# Side-chain swaps in a nanobody against a Bacteroidota GIY-YIG domain protein

The nanobody covered a patch where a helix lies beside strands in the target, a GIY-YIG catalytic domain protein from Bacteroidota. The patch mixed exposed hydrophobic side chains with acidic and basic ones. All structures and effects described here came from a predictive model, and none was measured.

Target sequence: MHFVYIIYSQKVDQFYIGETEDIENRLLKHNTGFFKNSFTAKTNDWKLFFSISCYNRTQAQKIEKHIKKMKSRKYIQNLKKHPNISKKLLLKY

Starting nanobody: DVQLQASGGGSVQAGGSLRLSCVASQNIDDFDFMGWYRQVPGSQRERVALIFLGNTEYAGSVEGRFTISRDNAKNSIYLQMNNLKPEDSAVYYCRATKGLPYWGQGTQVTVSS

The predicted pose of the binder on its target:
Amino acid sequence: MHFVYIIYSQKVDQFYIGETEDIENRLLKHNTGFFKNSFTAKTNDWKLFFSISCYNRTQAQKIEKHIKKMKSRKYIQNLKKHPNISKKLLLKY
Amino acid sequence: DVQLQASGGGSVQAGGSLRLSCVASQNIDDFDFMGWYRQVPGSQRERVALIFLGNTEYAGSVEGRFTISRDNAKNSIYLQMNNLKPEDSAVYYCRATKGLPYWGQGTQVTVSS
């Protein structure tokens, strides 16, 4: 199983989107500075905001790219509020 | 600051059931992940079940037999263990993640054939 995940930092008021097989371990790596040169390395208070369970890595990568392309905080908030948006993404990709 | 208290372990015969409980010292809505791990002496802890954002995940060896659940009002998670096998014998630990991981004390589960 693969996940698209969205994390949020209150300290910098920003979202980050990624994909992974192990969402628990990935969050810990973001918060412990494992990814030294990444966008997420600027802080250590990342919280899990939303996730989409995907059938495979290809689907997760396509959905991740779609969400990143939108460049929209409102779209990210709507993903959480409206389950049908992620259901449609899972059918499309 | 996060404290987790696990309970509900015991001895049962193969095919039996047990329900583990883990009570957190704070509101479990604040955690990113909660879950159950188990350890047999001489081995590393293995993740058994994970709950996050309305999702659950299980180790393949327990899928279909174990169910993780949460009760926000009691600041608790549970592990319902059905159709227990001798290979399920281990010390079971609950874990929560809030930025960093926090572990409860273990509770022993012993399944005799």
């Amino acid at each position: 199983m693969h996940f698209v995940y969205i994390i949020y930092s209150q300290k910098v008021d920003q979202f980050y989107i990624g994909e992974t097989e192990d969402i628990e371990n990935r969050l810990l790596k973001h918060n412990t500075g494992f990814f030294k040169n990444s966008f997420t390395a600027k802080t250590n208070d990342w919280k899990l905001f939303f996730s989409i369970s995907c059938y495979n890595r290809t689907q997760a990568q396509k959905i991740e790219k779609h969400i990143k392309k939108m460049k929209s905080r409102k779209y990210i908030q709507n993903l959480k509020k409206h389950p049908n948006i992620s259901k449609k993404l899972l059918l499309k990709y | 600051d996060v404290q987790l208290q696990a309970s509900g372990g015991g001895s049962v015969q193969a095919g039996g059931s047990l329900r583990l409980s883990c009570v957190a010292s704070q509101n479990i809505d604040d955690f990113d992940f909660m879950g159950w791990y188990r350890q047999v002496p001489g081995s590393q802890r293995e993740r058994v079940a994970l709950i996050f954002l309305g999702n659950t995940e299980y180790a393949g060896s327990v899928e279909g037999r174990f169910t993780i659940s949460r009760d926000n009002a009691k600041n608790s998670i549970y592990l319902q263990m059905n159709n227990l096998k001798p290979e399920d014998s281990a010390v079971y630990y609950c874990r929560a993640t809030k930025g960093l991981p926090y572990w409860g004390q273990g509770t022993q589960v012993t399944v005799s054939s």

Residues are numbered sequentially along each chain, without an antibody numbering scheme. In the starting design, the binder's CDR1 lay against target I23, E24, L27, K47 and L48, CDR2 reached the strands around target F3 and S51, and CDR3 met target E24 and L28. Binder Y37, R47 and R95 made polar contacts with target E24, and R47 also paired with target D22. Every swap was made in the binder, and each candidate was compared with the current lead, initially the starting design.

1. D32N with E57K sent computed binding sharply down. In CDR1, D32 had rested against target L27, K47 and L48 and hydrogen-bonded to the L48 backbone, while E57 in CDR2 had touched target F3. The model could not place the candidate confidently. Both swaps removed a negative charge, and their effects could not be separated.

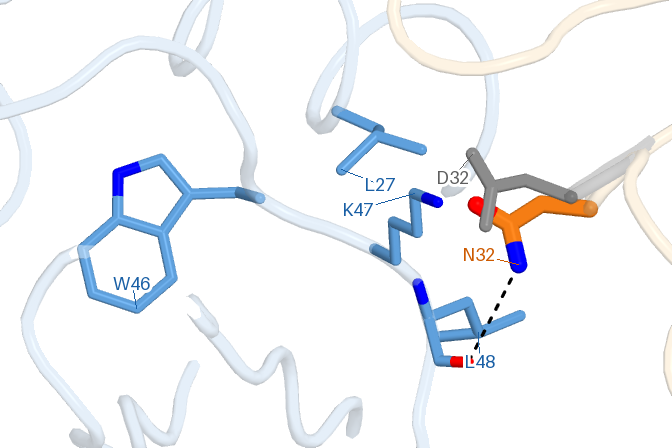
D32N is shown near target L27, W46, K47 and L48, with the old side chain gray, the new one orange and the target's residues blue. Each close-up shows one of several predicted models, with close polar atoms joined by dashes; some don't hold up in repeat predictions, and the text doesn't count them.

2. D32E alone was strongly disfavored by the calculation, and no reliable pose emerged. Glutamate keeps the charge but carries it one carbon farther out. The hydrogen bond to the target's L48 backbone may therefore have depended on aspartate's short reach.

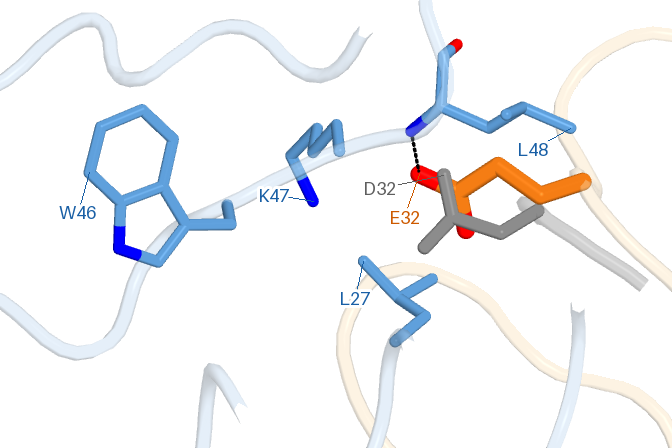
D32E is shown with target L27, W46, K47 and L48.

3. With L50T, the candidate scored far below the current lead. L50 in CDR2 had packed against target E24, and the variant had no dependable placement. Threonine is shorter, more polar and branched near the backbone, so it may have covered that side chain poorly.

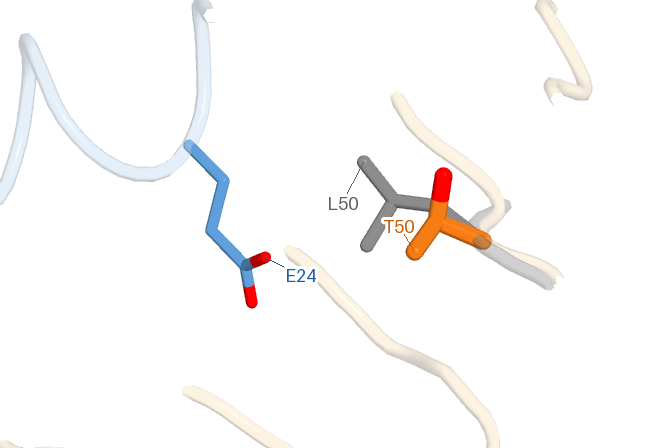
L50T is overlaid on the earlier pose beside target E24.

4. Combining D32W and F33N made the nanobody much less likely to bind, by the model. F33 in CDR1 had nestled among target I23, E24, L27 and L48. The pair put a bulky ring in place of the small aspartate and a polar amide in place of that phenylalanine. Either could explain the failure to find a confident pose.

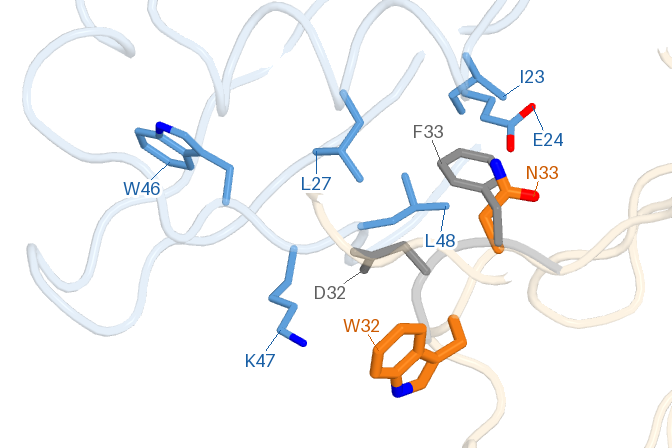
D32W and F33N are overlaid on the earlier pose with target I23, E24, L27, W46, K47 and L48.

5. F33E was predicted to be highly deleterious, and the complex became uncertain. Position 33 faced three aliphatic target side chains and the acidic E24. A carboxylate there would probably forfeit hydrophobic packing and add charge repulsion.

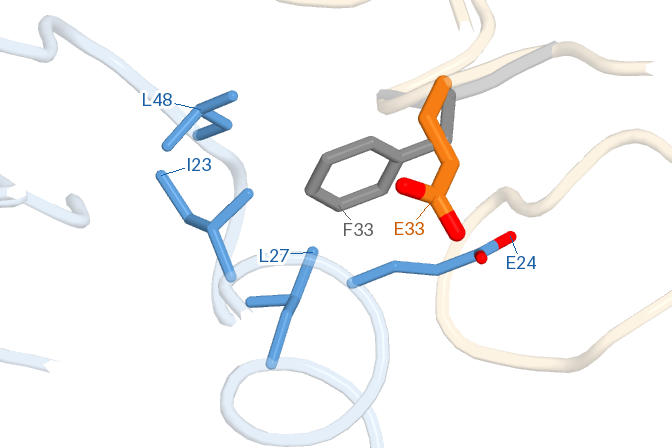
F33E is superimposed on the earlier pose near target I23, E24, L27 and L48.

6. Computed binding fell steeply with N55Y and P101S together. N55 in CDR2 had hydrogen-bonded to target S51, and P101 in CDR3 had leaned on target L28. Tyrosine may have crowded the strand, or serine may have loosened the loop, but without a trustworthy pose or single swaps the cause remained open.

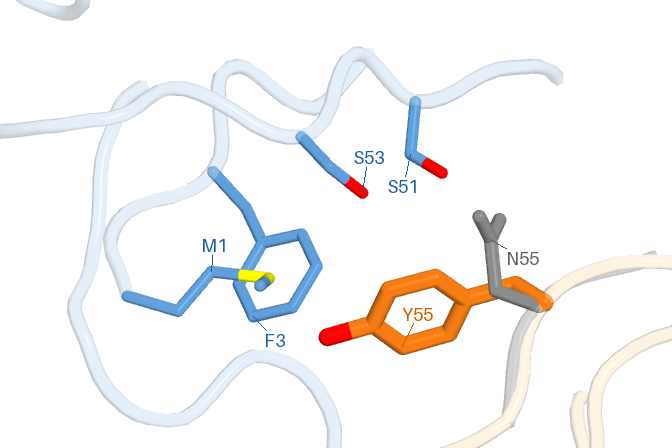
N55Y is overlaid on the earlier pose with target M1, F3, S51 and S53.

7. E57T was predicted to be neutral. Threonine packed against target F3 as glutamate had, which suggested that this contact did not need a negative charge. The starting design remained the current lead.

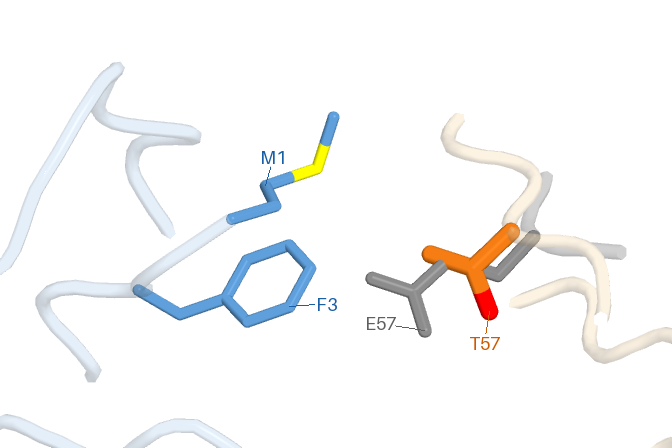
E57T is shown next to target M1 and F3.

8. F52W raised computed binding and became the current lead. Tryptophan kept this CDR2 position's packing against target F3, I23 and L48 and added a hydrogen bond to target S51. Its ring NH offers a donor that phenylalanine lacks, which plausibly suited a hydrophobic patch bordered by a serine.

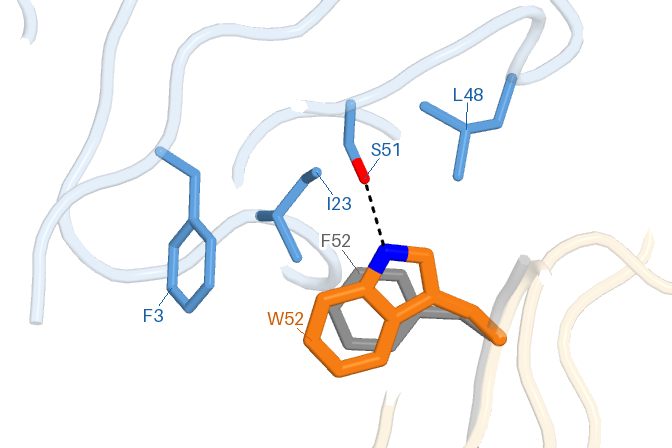
F52W is shown among target F3, I23, L48 and S51.

9. F33E, now on the W52 background, again scored far below the current lead. No credible pose replaced the ring's contacts with target I23, E24, L27 and L48. The neighboring tryptophan evidently could not compensate for an acid here.

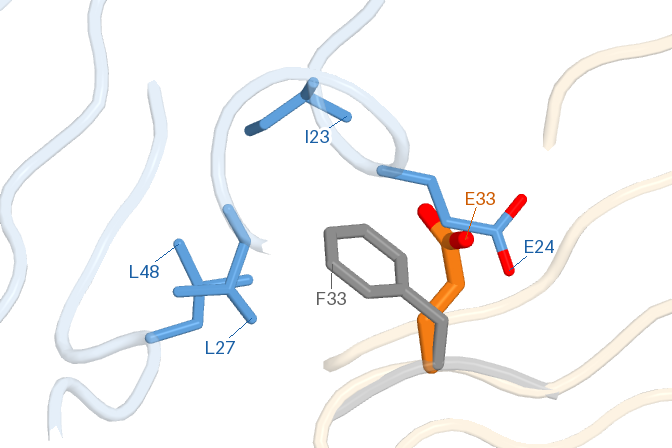
F33E is laid onto the earlier pose beside target I23, E24, L27 and L48.

10. The calculation heavily disfavored D32A. In the current lead, D32 formed a salt bridge with target K47 as well as its hydrogen bond to the L48 backbone. Alanine made neither and only grazed target L27 and L48. Binder D30 also lost its backbone hydrogen bond to K47, suggesting that the aspartate helped seat CDR1. New packing of binder T97 on target L28 did not offset these losses.

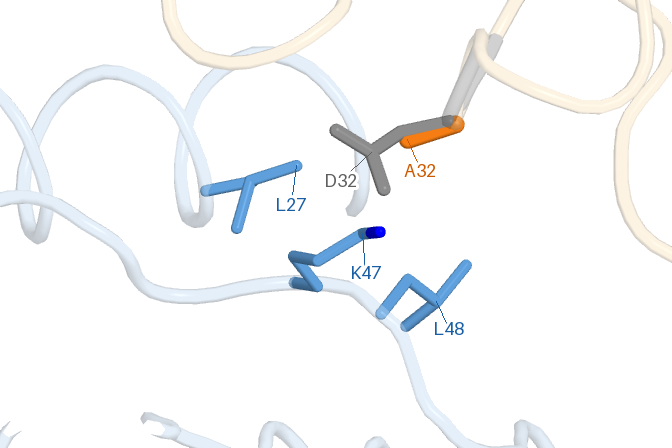
D32A is shown with target L27, K47 and L48.

11. D32M also brought a large drop in computed binding. Methionine packed against target L27 and K47 but reproduced neither of aspartate's polar contacts. Binder D30 lost its bond to K47 and binder L53 left target F50, although binder T97 gained contact with target L28. Hydrophobic bulk appeared to be a poor substitute for the carboxylate.

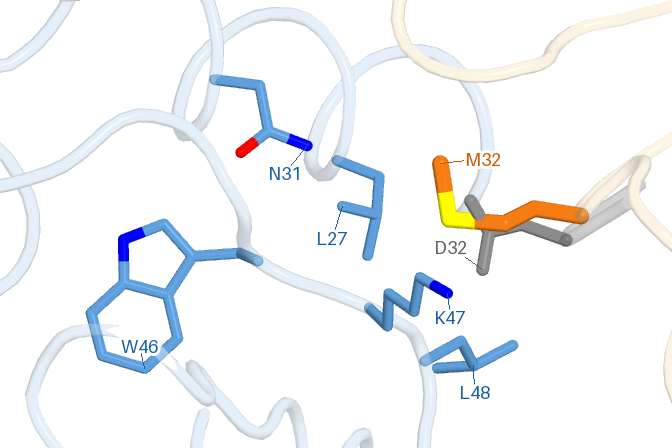
D32M is shown near target L27, N31, W46, K47 and L48.

12. The F33R and W52F candidate was far less likely to bind, by the model, which found no convincing pose. Arginine put a charge against the hydrophobic side chains of target I23, L27 and L48, while phenylalanine removed the donor for target S51. This pairing could not show how much each swap cost.

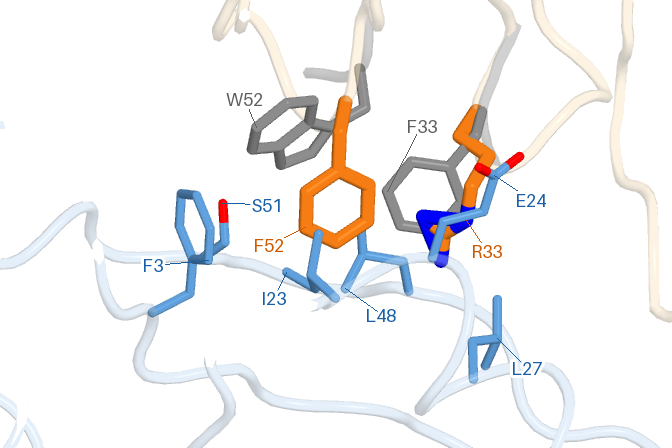
F33R and W52F are overlaid on the earlier pose with target F3, I23, E24, L27, L48 and S51.

13. D32K was predicted to be severely deleterious and left the placement unresolved. Lysine put a long, positive side chain where aspartate had paired with target K47. Repulsion and loss of the hydrogen bond to the target's L48 backbone were both likely contributors.

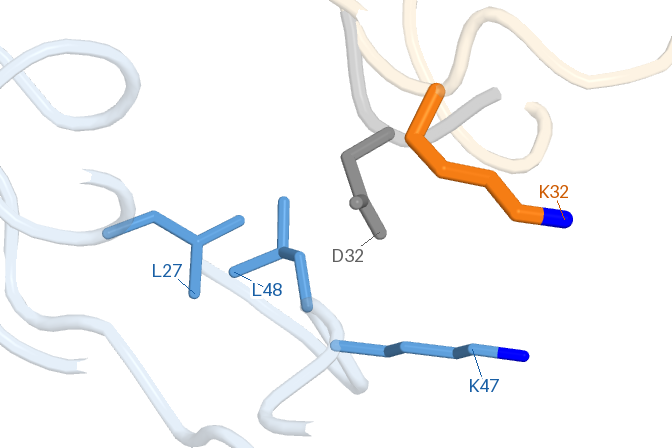
D32K is shown beside target L27, K47 and L48.

14. F33V scored far below the current lead, with no confident model of the complex. Valine is hydrophobic but probably too small to span target I23, E24, L27 and L48 as the ring had. Nonpolar character alone seemed insufficient here.

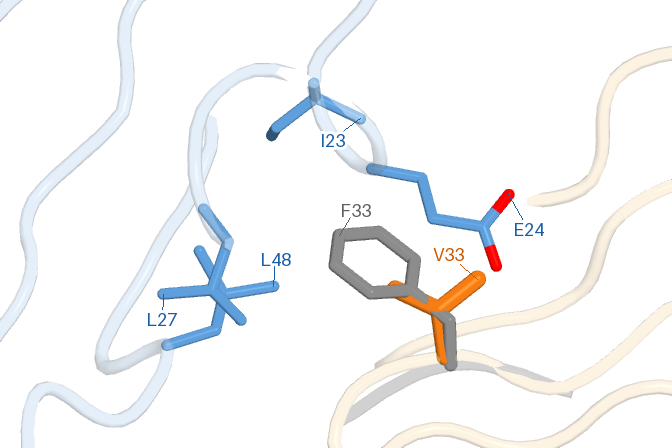
F33V is superimposed on the earlier pose near target I23, E24, L27 and L48.

15. L53I with E57I was favored by the calculation, and both CDR2 swaps were carried forward. L53 had packed on target L48 and F50, whereas I53 made no consistent contact. Position 57 went from packing on target F3 to merely brushing M1 and F3. Meanwhile, binder N55 gained a hydrogen bond to target S53. A shift in the loop may have helped, but the swapped residues' own contacts did not explain the gain, and neither could be credited alone.

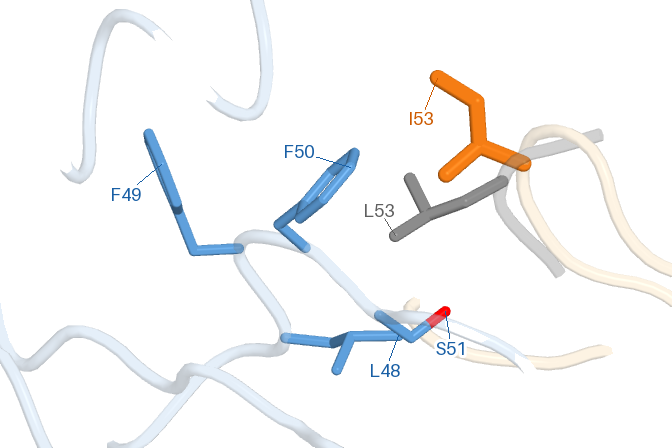
L53I is shown with target L48, F49, F50 and S51.

16. W52F on its own lowered computed binding. Phenylalanine still packed on target F3, I23 and L48 but lost the hydrogen bond to S51. Binder N55 lost its bond to target S53, and binder P101 its contact with target L28. Binder I53 and I57 settled against target L48 and F3, respectively, without making up the difference. The reversal supported the value of tryptophan here.

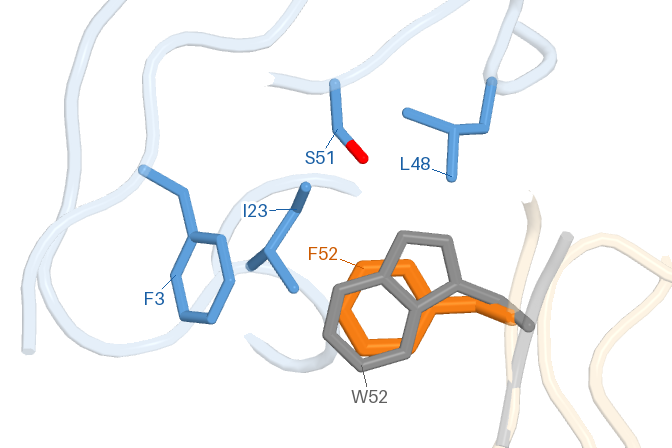
W52F is shown among target F3, I23, L48 and S51.

17. L50I scored below the current lead. Isoleucine still packed on target E24, and binder I57 gained packing on target F3, so the contacts did not account for the decline. Isoleucine and threonine both branch near the backbone, a shape that may fit this position less well than leucine's.

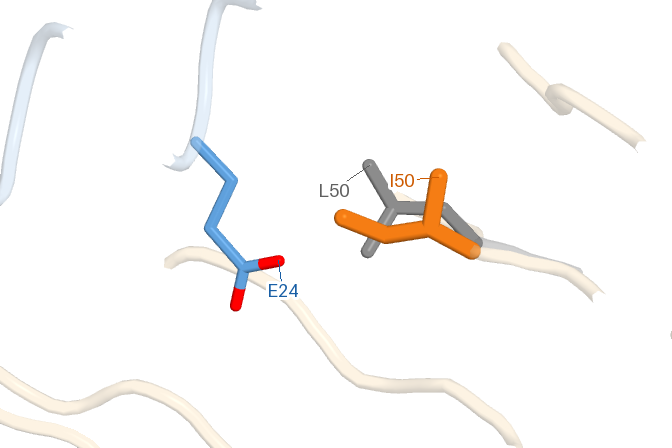
L50I is shown next to target E24.

18. T97I was predicted to be beneficial and was kept. In the current lead, this CDR3 threonine had only skimmed target E24, L27 and L28, while isoleucine packed against E24 and L28. The larger, nonpolar side chain probably filled the space along the helix better.

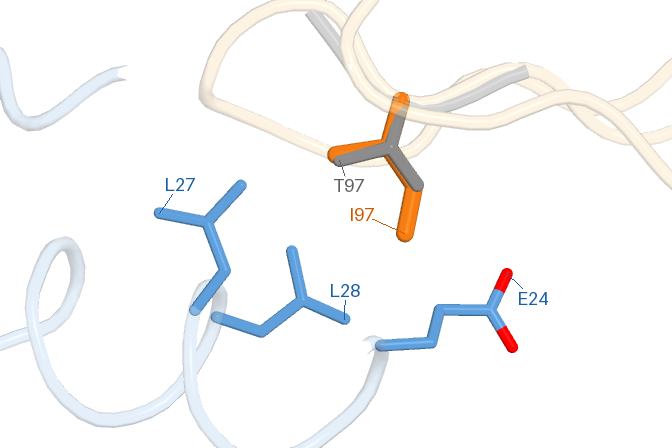
T97I is shown with target E24, L27 and L28.

The best design carried F52W, L53I, E57I and T97I. Its computed binding was far above that of the starting design, and its interface was predicted with confidence.

Final nanobody: DVQLQASGGGSVQAGGSLRLSCVASQNIDDFDFMGWYRQVPGSQRERVALIWIGNTIYAGSVEGRFTISRDNAKNSIYLQMNNLKPEDSAVYYCRAIKGLPYWGQGTQVTVSS

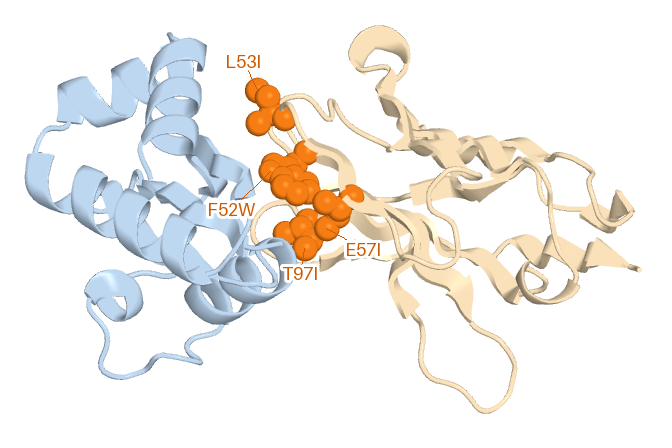
The whole final complex is shown with the target pale blue, the binder pale orange and the side chains that differ from the start as orange spheres.

Against this target, the predictions favored a short acid beside a large hydrophobic ring in CDR1. Binder D32 paired with target K47 and bonded to the L48 backbone, while binder F33 covered target I23, E24, L27 and L48. Every candidate that altered either was strongly disfavored, even with a swap as conservative as D32E.

In CDR2, the model preferred tryptophan at 52, which packed on target F3, I23 and L48 and bonded to S51, and leucine at 50 over threonine or isoleucine. Position 57 tolerated threonine, and isoleucines at 53 and 57 were favored as a pair. In CDR3, isoleucine at 97 was preferred to threonine against target E24 and L28.

Other contacts in the final model look worth preserving, though none was tested alone. Binder Y37, R47 and R95 engaged target E24, with R47 also reaching D22. Binder N55 bonded to target S51 and S53, binder P101 packed on target L28, and binder D30 and G99 made backbone hydrogen bonds with target K47 and N31, respectively. Above all, the predictions argued against changing the length or charge of binder residue 32, putting a charged or small residue at 33, or branching near the backbone at 50.